# Reading a Binder Interface, One Mutation at a Time

The surface covered by the binder in these notes is a shallow, mixed one. Part of it is a β-sheet face with exposed nonpolar side chains, and the rest is a set of loops carrying both acidic and basic groups. A good binder must satisfy both characters at once. The target is the cyanophage baseplate Pam3 plug gp18 domain-containing protein, from Halobacteriales, and the binder is a 78-residue helical minibinder.

No laboratory test stands behind these notes: the structures and the effects on binding alike are model predictions.

Target sequence: MTVETIPIPTEKAKRKEPIRLETTELDAWPGHRFEIRFDWNGQLDRWVLRLTHVETGREFVRAPACLMREYALDPYVTFVLFDPANQAERVTPENLGDGVELGVFPGPGGGS

Starting binder sequence: MIKLSKKEYDEGFKIFQKAYKDAMKEVKKKGIKTKKAFEKAMEESFKKHGGNPKIDYRQYMSDRKQKFFMKRAGIKDD

A model of the two together, with the target as the first chain:
Amino acid sequence: MTVETIPIPTEKAKRKEPIRLETTELDAWPGHRFEIRFDWNGQLDRWVLRLTHVETGREFVRAPACLMREYALDPYVTFVLFDPANQAERVTPENLGDGVELGVFPGPGGGS
Amino acid sequence: MIKLSKKEYDEGFKIFQKAYKDAMKEVKKKGIKTKKAFEKAMEESFKKHGGNPKIDYRQYMSDRKQKFFMKRAGIKDD
């Protein structure tokens, strides 16, 4: 079983442009789709992460994007931002999608 | 698991982040390949960075998140 990650467009991240992605089939929870949004907040000097379960329209997460924090969309999936090289101190426009990755794993519902 | 105020949780989370970075350096340096050795590295690192001894680092690392990162690092779930 491979580690599942979601690619993020680095060019938009570096320009601090809004990022909107929609997943397709995930190993973590097959048959469901999730909308992933990153919006740069210059006042906070932070990305704001928004996560929505597409089929229900329910927004589960609207929070600053932090490394190693669990962003749960129970019972479906949990997302995590992480740096495989273990060098980043925070999520920045320069590293989002380029060093910092978005991982996804099964929620407490077990991927049924 | 000990109930924490928002302030206590946030402070411990910062300690956890430092502990995770250091534990992963130990994993690479020592070639840690077992869950037991990984968990010991996490426990020791959490304590080293000032983690409250009454709080388990697993309060900040769910079993599912730990499994994800262990899998990525090639650490066997034994």

On the target, strand residues V80, F82, G103 and F105 form the nonpolar face. Loop residues L67 to E70 and P84 to E89 flank it. The binder reached them with helix 1 (F13, F16, Q17, Y20, K21) and with helix 3 and the loop before it (S62, R64, K65, F68, F69, R72). Each mutant below was compared with the parent, meaning the best design up to that point.

## F13Y

Binder F13, on helix 1, packed against target M68 and R69. The mutation kept the aromatic ring and added a hydroxyl.

Predicted effect: F13Y in the binder weakens binding to the target. The parent was kept. Y13 still packed on M68 and R69, and its side chain gained hydrogen bonds to the backbone of L67, M68 and R69. Those bonds did not pay off, perhaps because burying a polar hydroxyl here carries a cost.

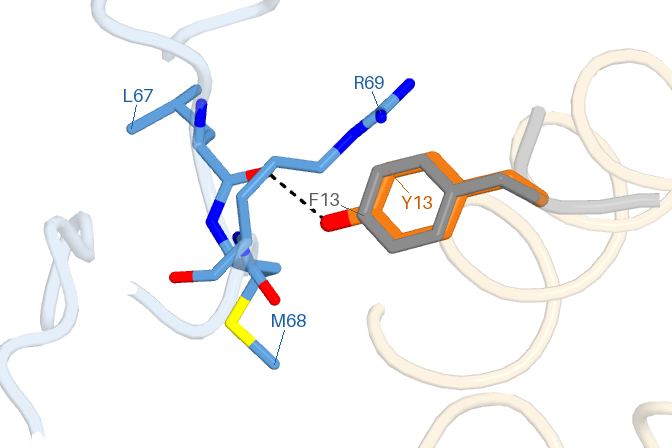
F13Y with target residues L67, M68 and R69; the old side chain is gray, the new one orange and the target's residues blue. The close-ups each come from a single predicted structure, whose polar contacts are dashed; some don't hold up in repeat predictions, and the text doesn't count them.

## F68W

Binder F68, on helix 3, sat over the sheet, touching target V3, V80, F82, G103 and F105. The mutation replaced phenylalanine with the larger tryptophan.

Under F68W, predicted binding to the target was better, and the mutant became the parent. W68 kept its contacts with V80, F82, G103 and F105 and exchanged V3 for E4. Nearby, binder R72 gained a salt bridge with E4, while K71 lost its contact with M1. The larger aromatic surface probably suits this nonpolar face.

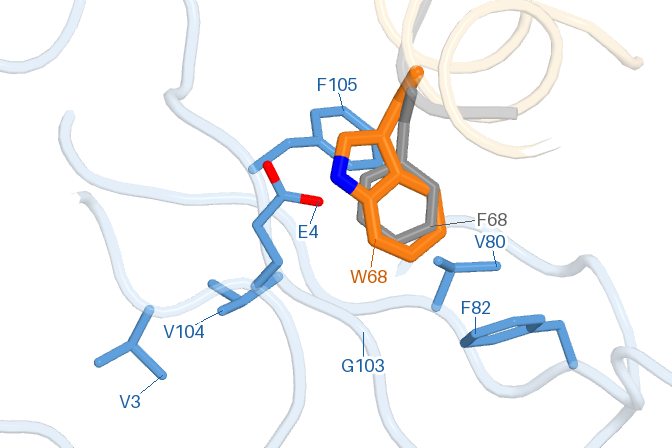
F68W beside target residues V3, E4, V80, F82, G103, V104 and F105.

## Y9F

Binder Y9, near the start of helix 1, made only slight contact with target R69. The mutation removed its hydroxyl.

With Y9F, the binder was expected to bind about as tightly, so the parent stayed. F9 had no lasting contact with the target. A residue this marginal probably had little to lose.

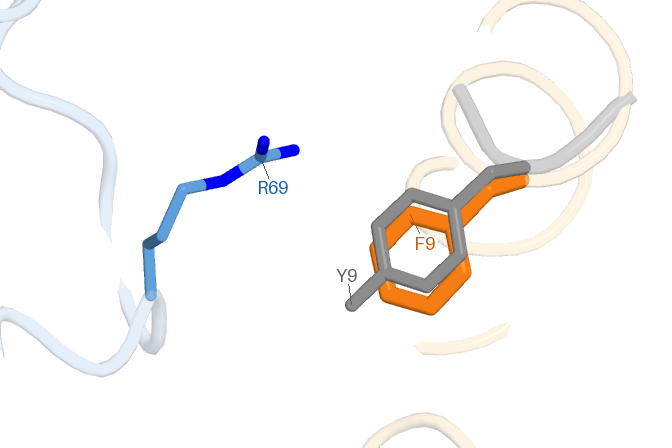
Y9F and target residue R69.

## F13D/K21Y

This mutant changed two helix 1 positions. Binder F13 packed on target M68 and R69. K21 packed on N86, formed a salt bridge with E89, and hydrogen-bonded through its backbone to N86 and through its side chain to the backbone of N86 and A88.

What was modeled in this case was F13D/K21Y, and it appeared to impair binding to the target severely. The parent was kept. The model settled on no reliable placement, so new contacts cannot be read. Losing a nonpolar ring and a positive charge together may explain the drop, but the two effects cannot be separated.

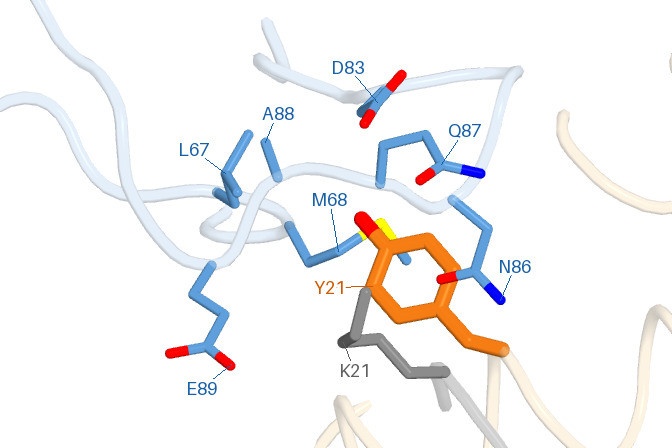
K21Y, with target residues L67, M68, D83, N86, Q87, A88 and E89.

## F13K

Here binder F13, still packed on target M68 and R69, was replaced by lysine.

In the F13K variant, the predicted interaction with the target was greatly weakened, and the parent stayed. Again the model found no dependable placement. A positive charge is probably a poor substitute for a ring beside nonpolar M68 and like-charged R69.

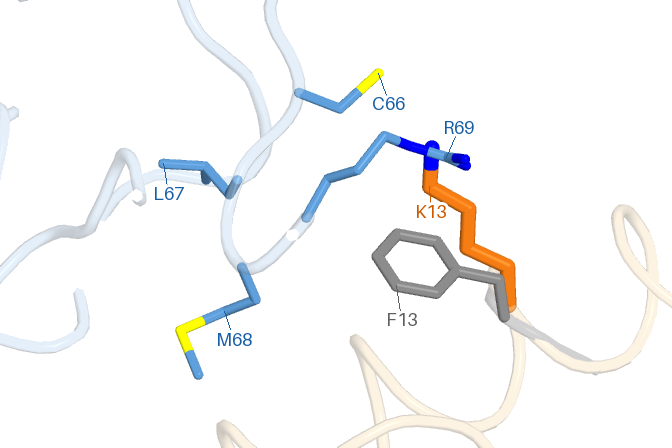
F13K laid onto the earlier design's pose, near target residues C66, L67, M68 and R69.

## Y60R

Binder Y60 lies in the loop before helix 3, where it only grazed target E70. The mutation introduced a long, positively charged side chain.

Predicted effect: Y60R in the binder strongly weakens binding to the target. The parent was kept. No trustworthy placement emerged, and the parent's slight contact does not explain so large a loss. Opposite charges alone might have suggested a gain.

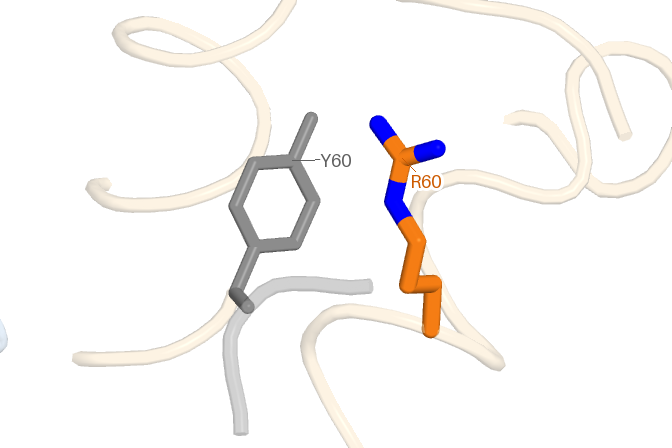
Y60R laid onto the earlier design's pose, with no target residue close enough to be drawn.

## D10E

Binder D10, on helix 1, came only lightly into contact with target R69. The mutation kept the negative charge and lengthened the side chain.

Under D10E, predicted binding to the target was better, and the mutant became the parent, now carrying F68W and D10E. E10 formed a salt bridge with R69. The extra length probably let the acid reach its basic partner.

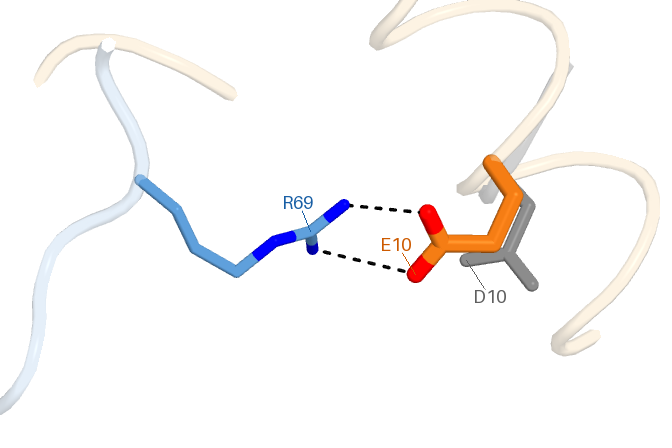
D10E facing target residue R69.

## Y20F/W68F

Binder Y20, on helix 1, packed on target M68. W68 packed on E4, V80, F82, G103 and F105. This mutant removed the hydroxyl at 20 and returned 68 to phenylalanine.

With Y20F/W68F, the binder was expected to bind about as tightly, so the parent stayed. F20 still packed on M68, while F68 gave up E4 for V3 and V104. K21 lost hydrogen bonds to N86 and Q87, but K65 and K71 gained contacts. Gains and losses may have balanced; the pair does not say which mutation did what.

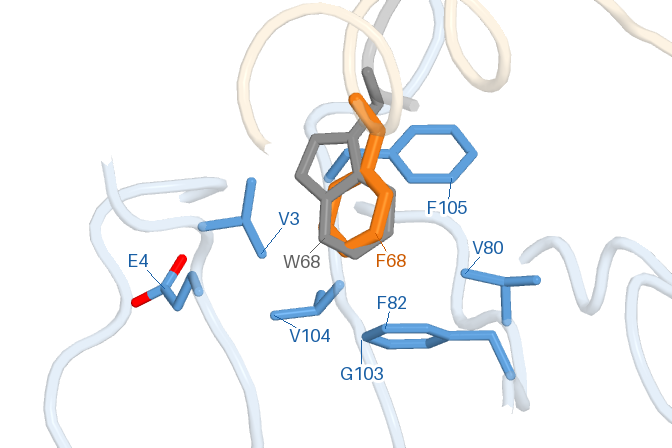
W68F over target residues V3, E4, V80, F82, G103, V104 and F105.

## R64E

Binder R64, at the start of helix 3, hydrogen-bonded through its side chain to target T78 and the backbone of P106, and packed on F105, G107 and P108. The mutation reversed its charge.

What was modeled in this case was R64E, and it appeared to impair binding to the target severely. The parent was kept. No reliable placement was found. The shorter, acidic side chain probably could not replace arginine's bonds.

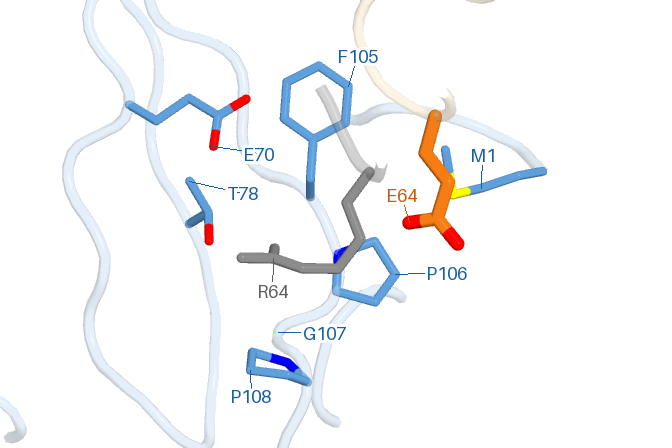
R64E near target residues M1, E70, T78, F105, P106, G107 and P108.

## E10M/F13W

Both mutations fell on helix 1. Binder E10 held its salt bridge with target R69, and F13 packed on M68 and R69. The mutant put methionine at 10 and tryptophan at 13.

In the E10M/F13W variant, the predicted interaction with the target was greatly weakened, and the parent stayed. The model gave no usable placement. Methionine cannot form the salt bridge, which may have contributed, but the pair leaves the blame shared.

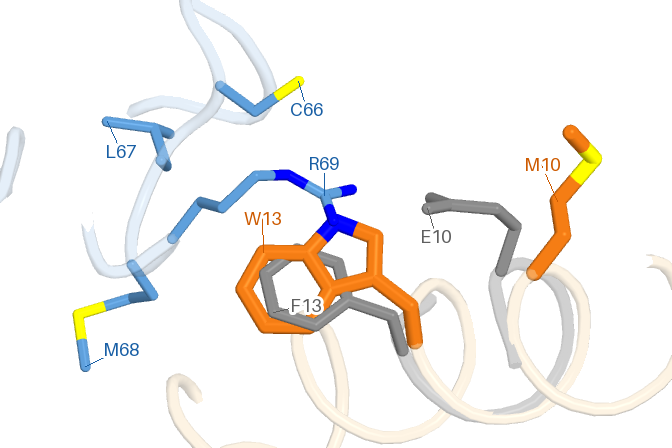
F13W and E10M laid onto the earlier design's pose, near target residues C66, L67, M68 and R69.

## W68F

This mutant tested the return to phenylalanine at 68 by itself. Binder W68 packed on target E4, V80, F82, G103 and F105.

Predicted effect: W68F in the binder weakens binding to the target. The parent was kept. F68 regained V3 but lost E4, and K21 lost a hydrogen bond to the backbone of Q87. The smaller ring probably covers the sheet less well. Since Y20F/W68F had held level, Y20F may have offset some of this loss.

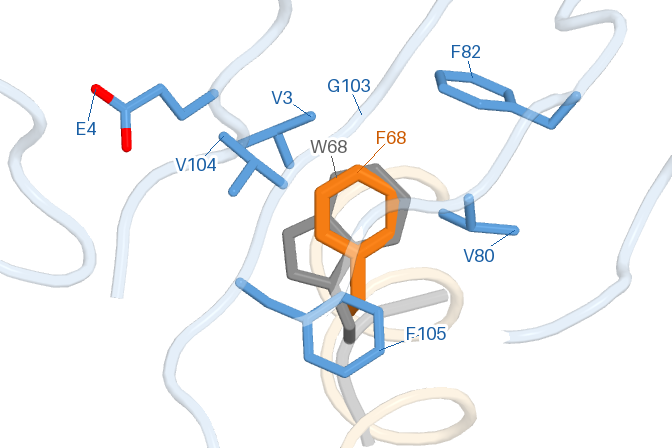
W68F alone, with target residues V3, E4, V80, F82, G103, V104 and F105.

## F13W

Tryptophan was now tried at 13 without a change at 10. Binder F13 packed on target M68 and R69.

Under F13W, predicted binding to the target was far worse, and the parent stayed. W13 touched the same two residues, but the whole pose shifted. K21 lost side-chain hydrogen bonds to the backbone of N86 and Q87, and R64 lost P108. The larger side chain probably does not fit without displacing its neighbors.

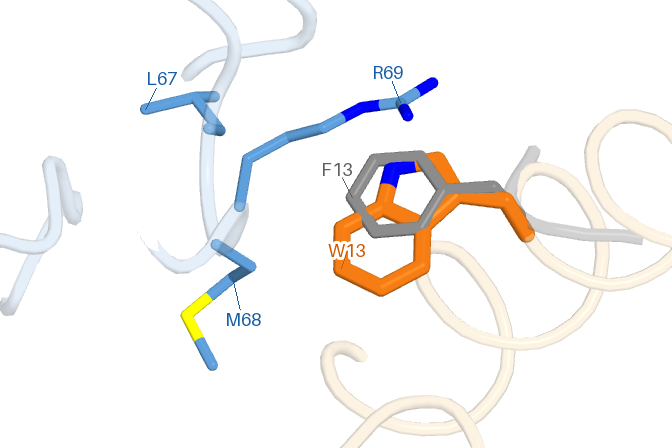
F13W with target residues L67, M68 and R69.

## Y20F/K65A

Binder Y20 packed on target M68. K65, on helix 3, formed a salt bridge with E70, hydrogen-bonded to the backbone of M68, and packed on E70 and F105. The mutant removed a hydroxyl at 20 and most of the side chain at 65.

With Y20F/K65A, the binder was expected to bind more tightly, and the mutant became the parent, adding both mutations to F68W and D10E. F20 kept M68, and A65 kept E70 and F105. K25 now packed on N86 and K28 hydrogen-bonded to the backbone of P84, though K21 lost hydrogen bonds to N86 and A88. The contacts do not clearly explain the gain, and the credit belongs to the pair.

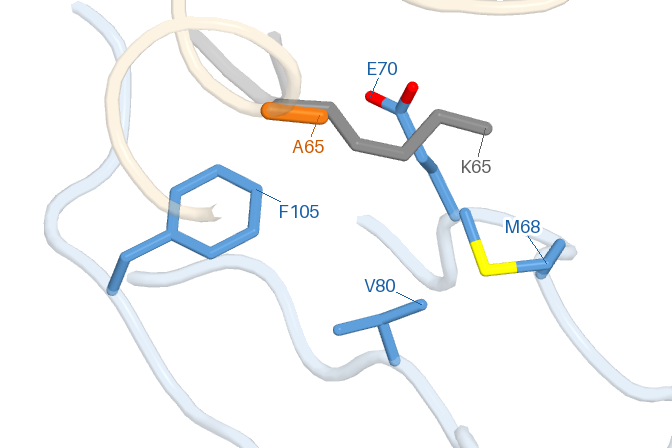
K65A with target residues M68, E70, V80 and F105.

## R64E on the Y20F/K65A parent

The charge reversal was repeated in the new background. Binder R64 still hydrogen-bonded to target T78 and the backbone of P106, and packed on F105, G107 and P108.

What was modeled in this case was R64E, and it appeared to impair binding to the target. The parent was kept. This time a pose could be read: E64 touched only M1 and F105. Losing arginine's hydrogen bonds is again the likely reason.

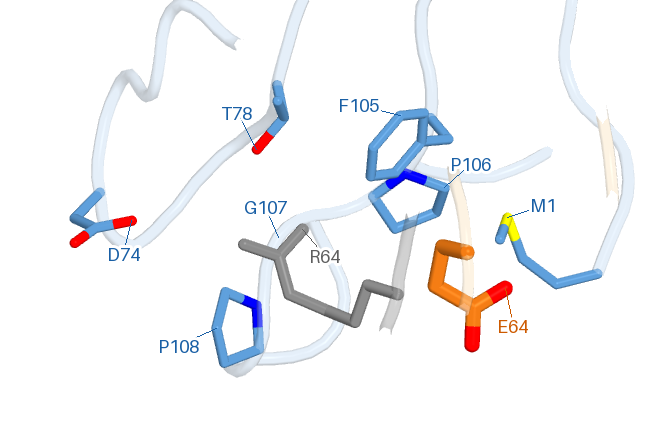
R64E in the newer parent, near target residues M1, D74, T78, F105, P106, G107 and P108.

## E43S

Binder E43, on helix 2, had no lasting contact with the target. The mutation replaced its acid with a small polar group.

In the E43S variant, the predicted interaction with the target was essentially preserved, and the parent stayed. S43 made no lasting contact either, which fits a position away from the interface.

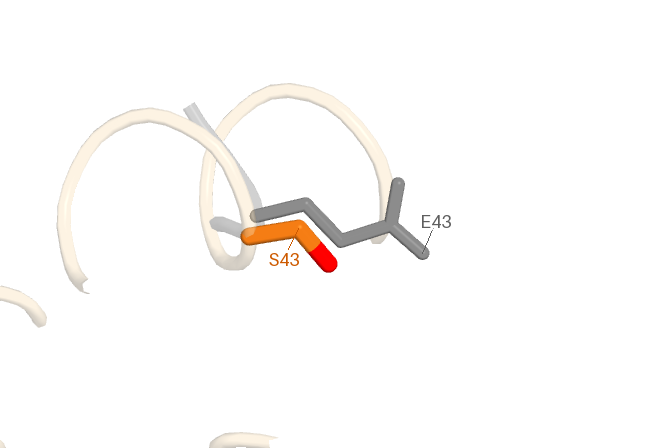
E43S, with no target residue close enough to be drawn.

## F69L

Binder F69, on helix 3, packed on target M68, V80 and F82. The mutation exchanged its ring for a smaller nonpolar side chain.

Predicted effect: F69L in the binder weakens binding to the target. The parent was kept. L69 kept M68 and F82 but lost V80, and K21 lost its salt bridge with E89. Leucine is nonpolar too, so the missing aromatic bulk is the probable cause.

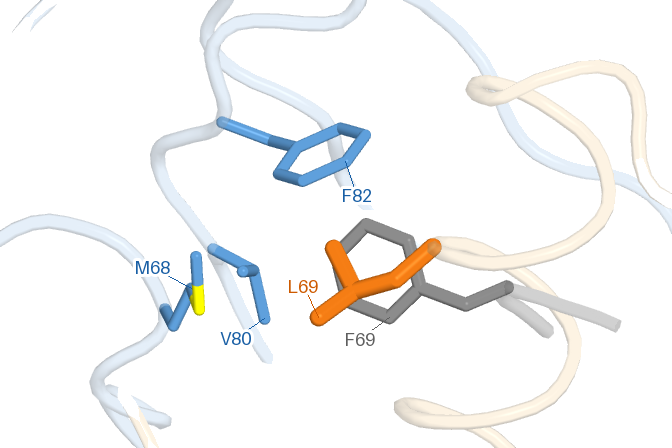
F69L against target residues M68, V80 and F82.

## R64D/W68Y

Both mutations lay on helix 3. Binder R64 made its hydrogen bonds to target T78 and P106 and packed on F105, G107 and P108. W68 packed on E4, V80, F82, G103 and F105.

Under R64D/W68Y, predicted binding to the target was about the same, so the parent stayed. D64 kept only F105. Y68 stayed over the sheet, regained V3 and hydrogen-bonded to E101. That new bond may have offset what was lost at 64, but neither mutation was tested alone.

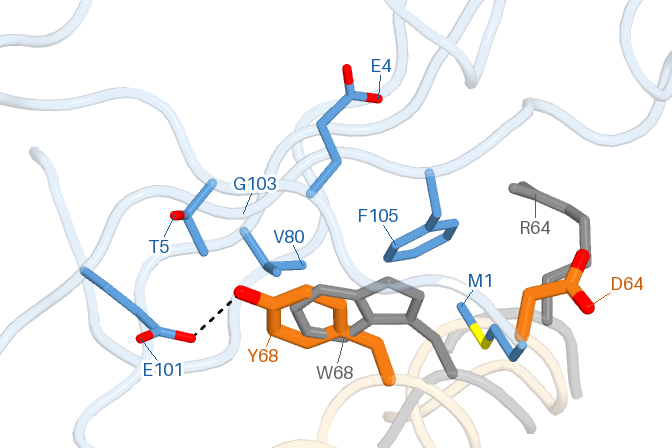
W68Y and R64D with target residues M1, E4, T5, V80, E101, G103 and F105.

## R72L

Binder R72, on helix 3, formed a salt bridge with target E4 and packed on F82. The mutation replaced charge with a nonpolar side chain.

With R72L, the binder was expected to bind about as tightly, and the parent stayed. L72 kept F82 and gained V3, while W68 shifted from E4 and V80 toward M1 and T2. New nonpolar contact probably made up for the lost salt bridge.

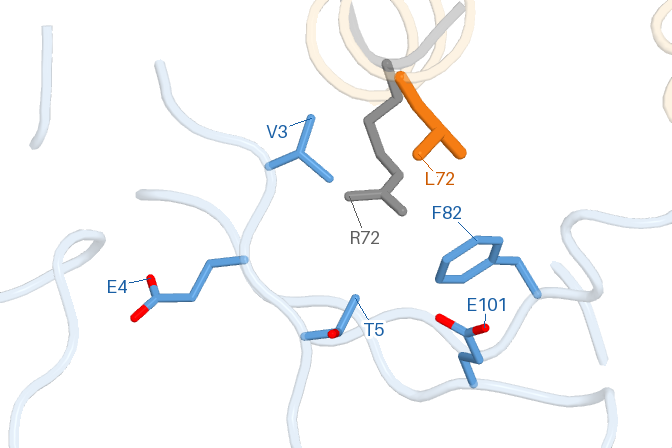
R72L near target residues V3, E4, T5, F82 and E101.

## M61H

Binder M61, in the loop before helix 3, lay at the edge of target M68 and E70, with little contact. The mutation introduced a more polar ring.

What was modeled in this case was M61H, and it appeared to impair binding to the target severely. The parent was kept. H61 made the same faint contacts; elsewhere K25 lost N86 and W68 lost E4. These changes seem too small to explain the drop.

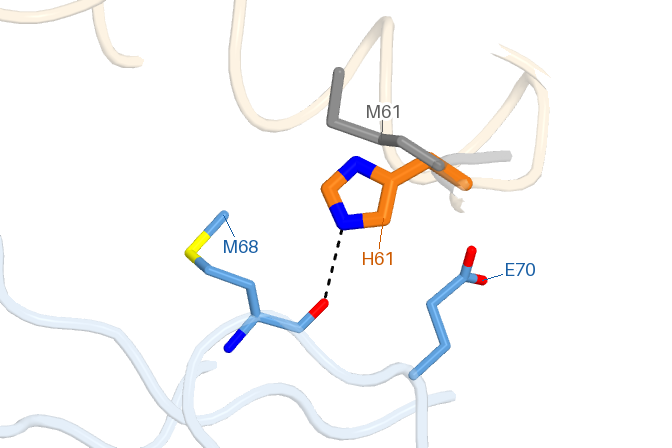
M61H beside target residues M68 and E70.

## The final design

The best design was the Y20F/K65A mutant, which carries D10E, Y20F, K65A and F68W. Its predicted binding was far better than that of the starting binder.

Final binder sequence: MIKLSKKEYEEGFKIFQKAFKDAMKEVKKKGIKTKKAFEKAMEESFKKHGGNPKIDYRQYMSDRAQKWFMKRAGIKDD

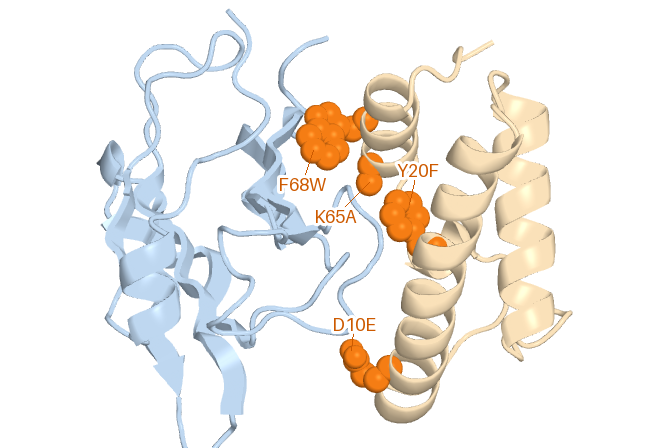
The whole final complex, with the target pale blue, the binder pale orange and the side chains that differ from the start shown as orange spheres.

## What this target wants from a binder

The predictions favor a broad aromatic surface over the target's sheet. At 68, tryptophan outranked phenylalanine in both direct comparisons, although phenylalanine and tyrosine held level when paired with other mutations. At 69, phenylalanine was preferred to leucine.

Around target M68, they favor a plain phenylalanine at 13. A hydroxyl, a positive charge and a larger ring all lowered the prediction, and aspartate did so alongside K21Y. Phenylalanine also suits position 20, though its benefit was never isolated.

Charge pays where it finds a partner. Glutamate at 10 reaches target R69, and arginine at 64 serves T78 and P106. Glutamate at 64 lost both times, while aspartate was tolerated only together with W68Y. Not every salt bridge matters: R72L cost little, and K65A belonged to a winning pair. Lysine at 21, facing N86 and E89, is worth keeping, though its replacement was tested only with F13D.

The predictions advise against disturbing Y60 and M61, even though their contacts are slight and the reason is unclear. Positions without steady contact, such as 9 and 43, appear free to vary, at least for the changes tried.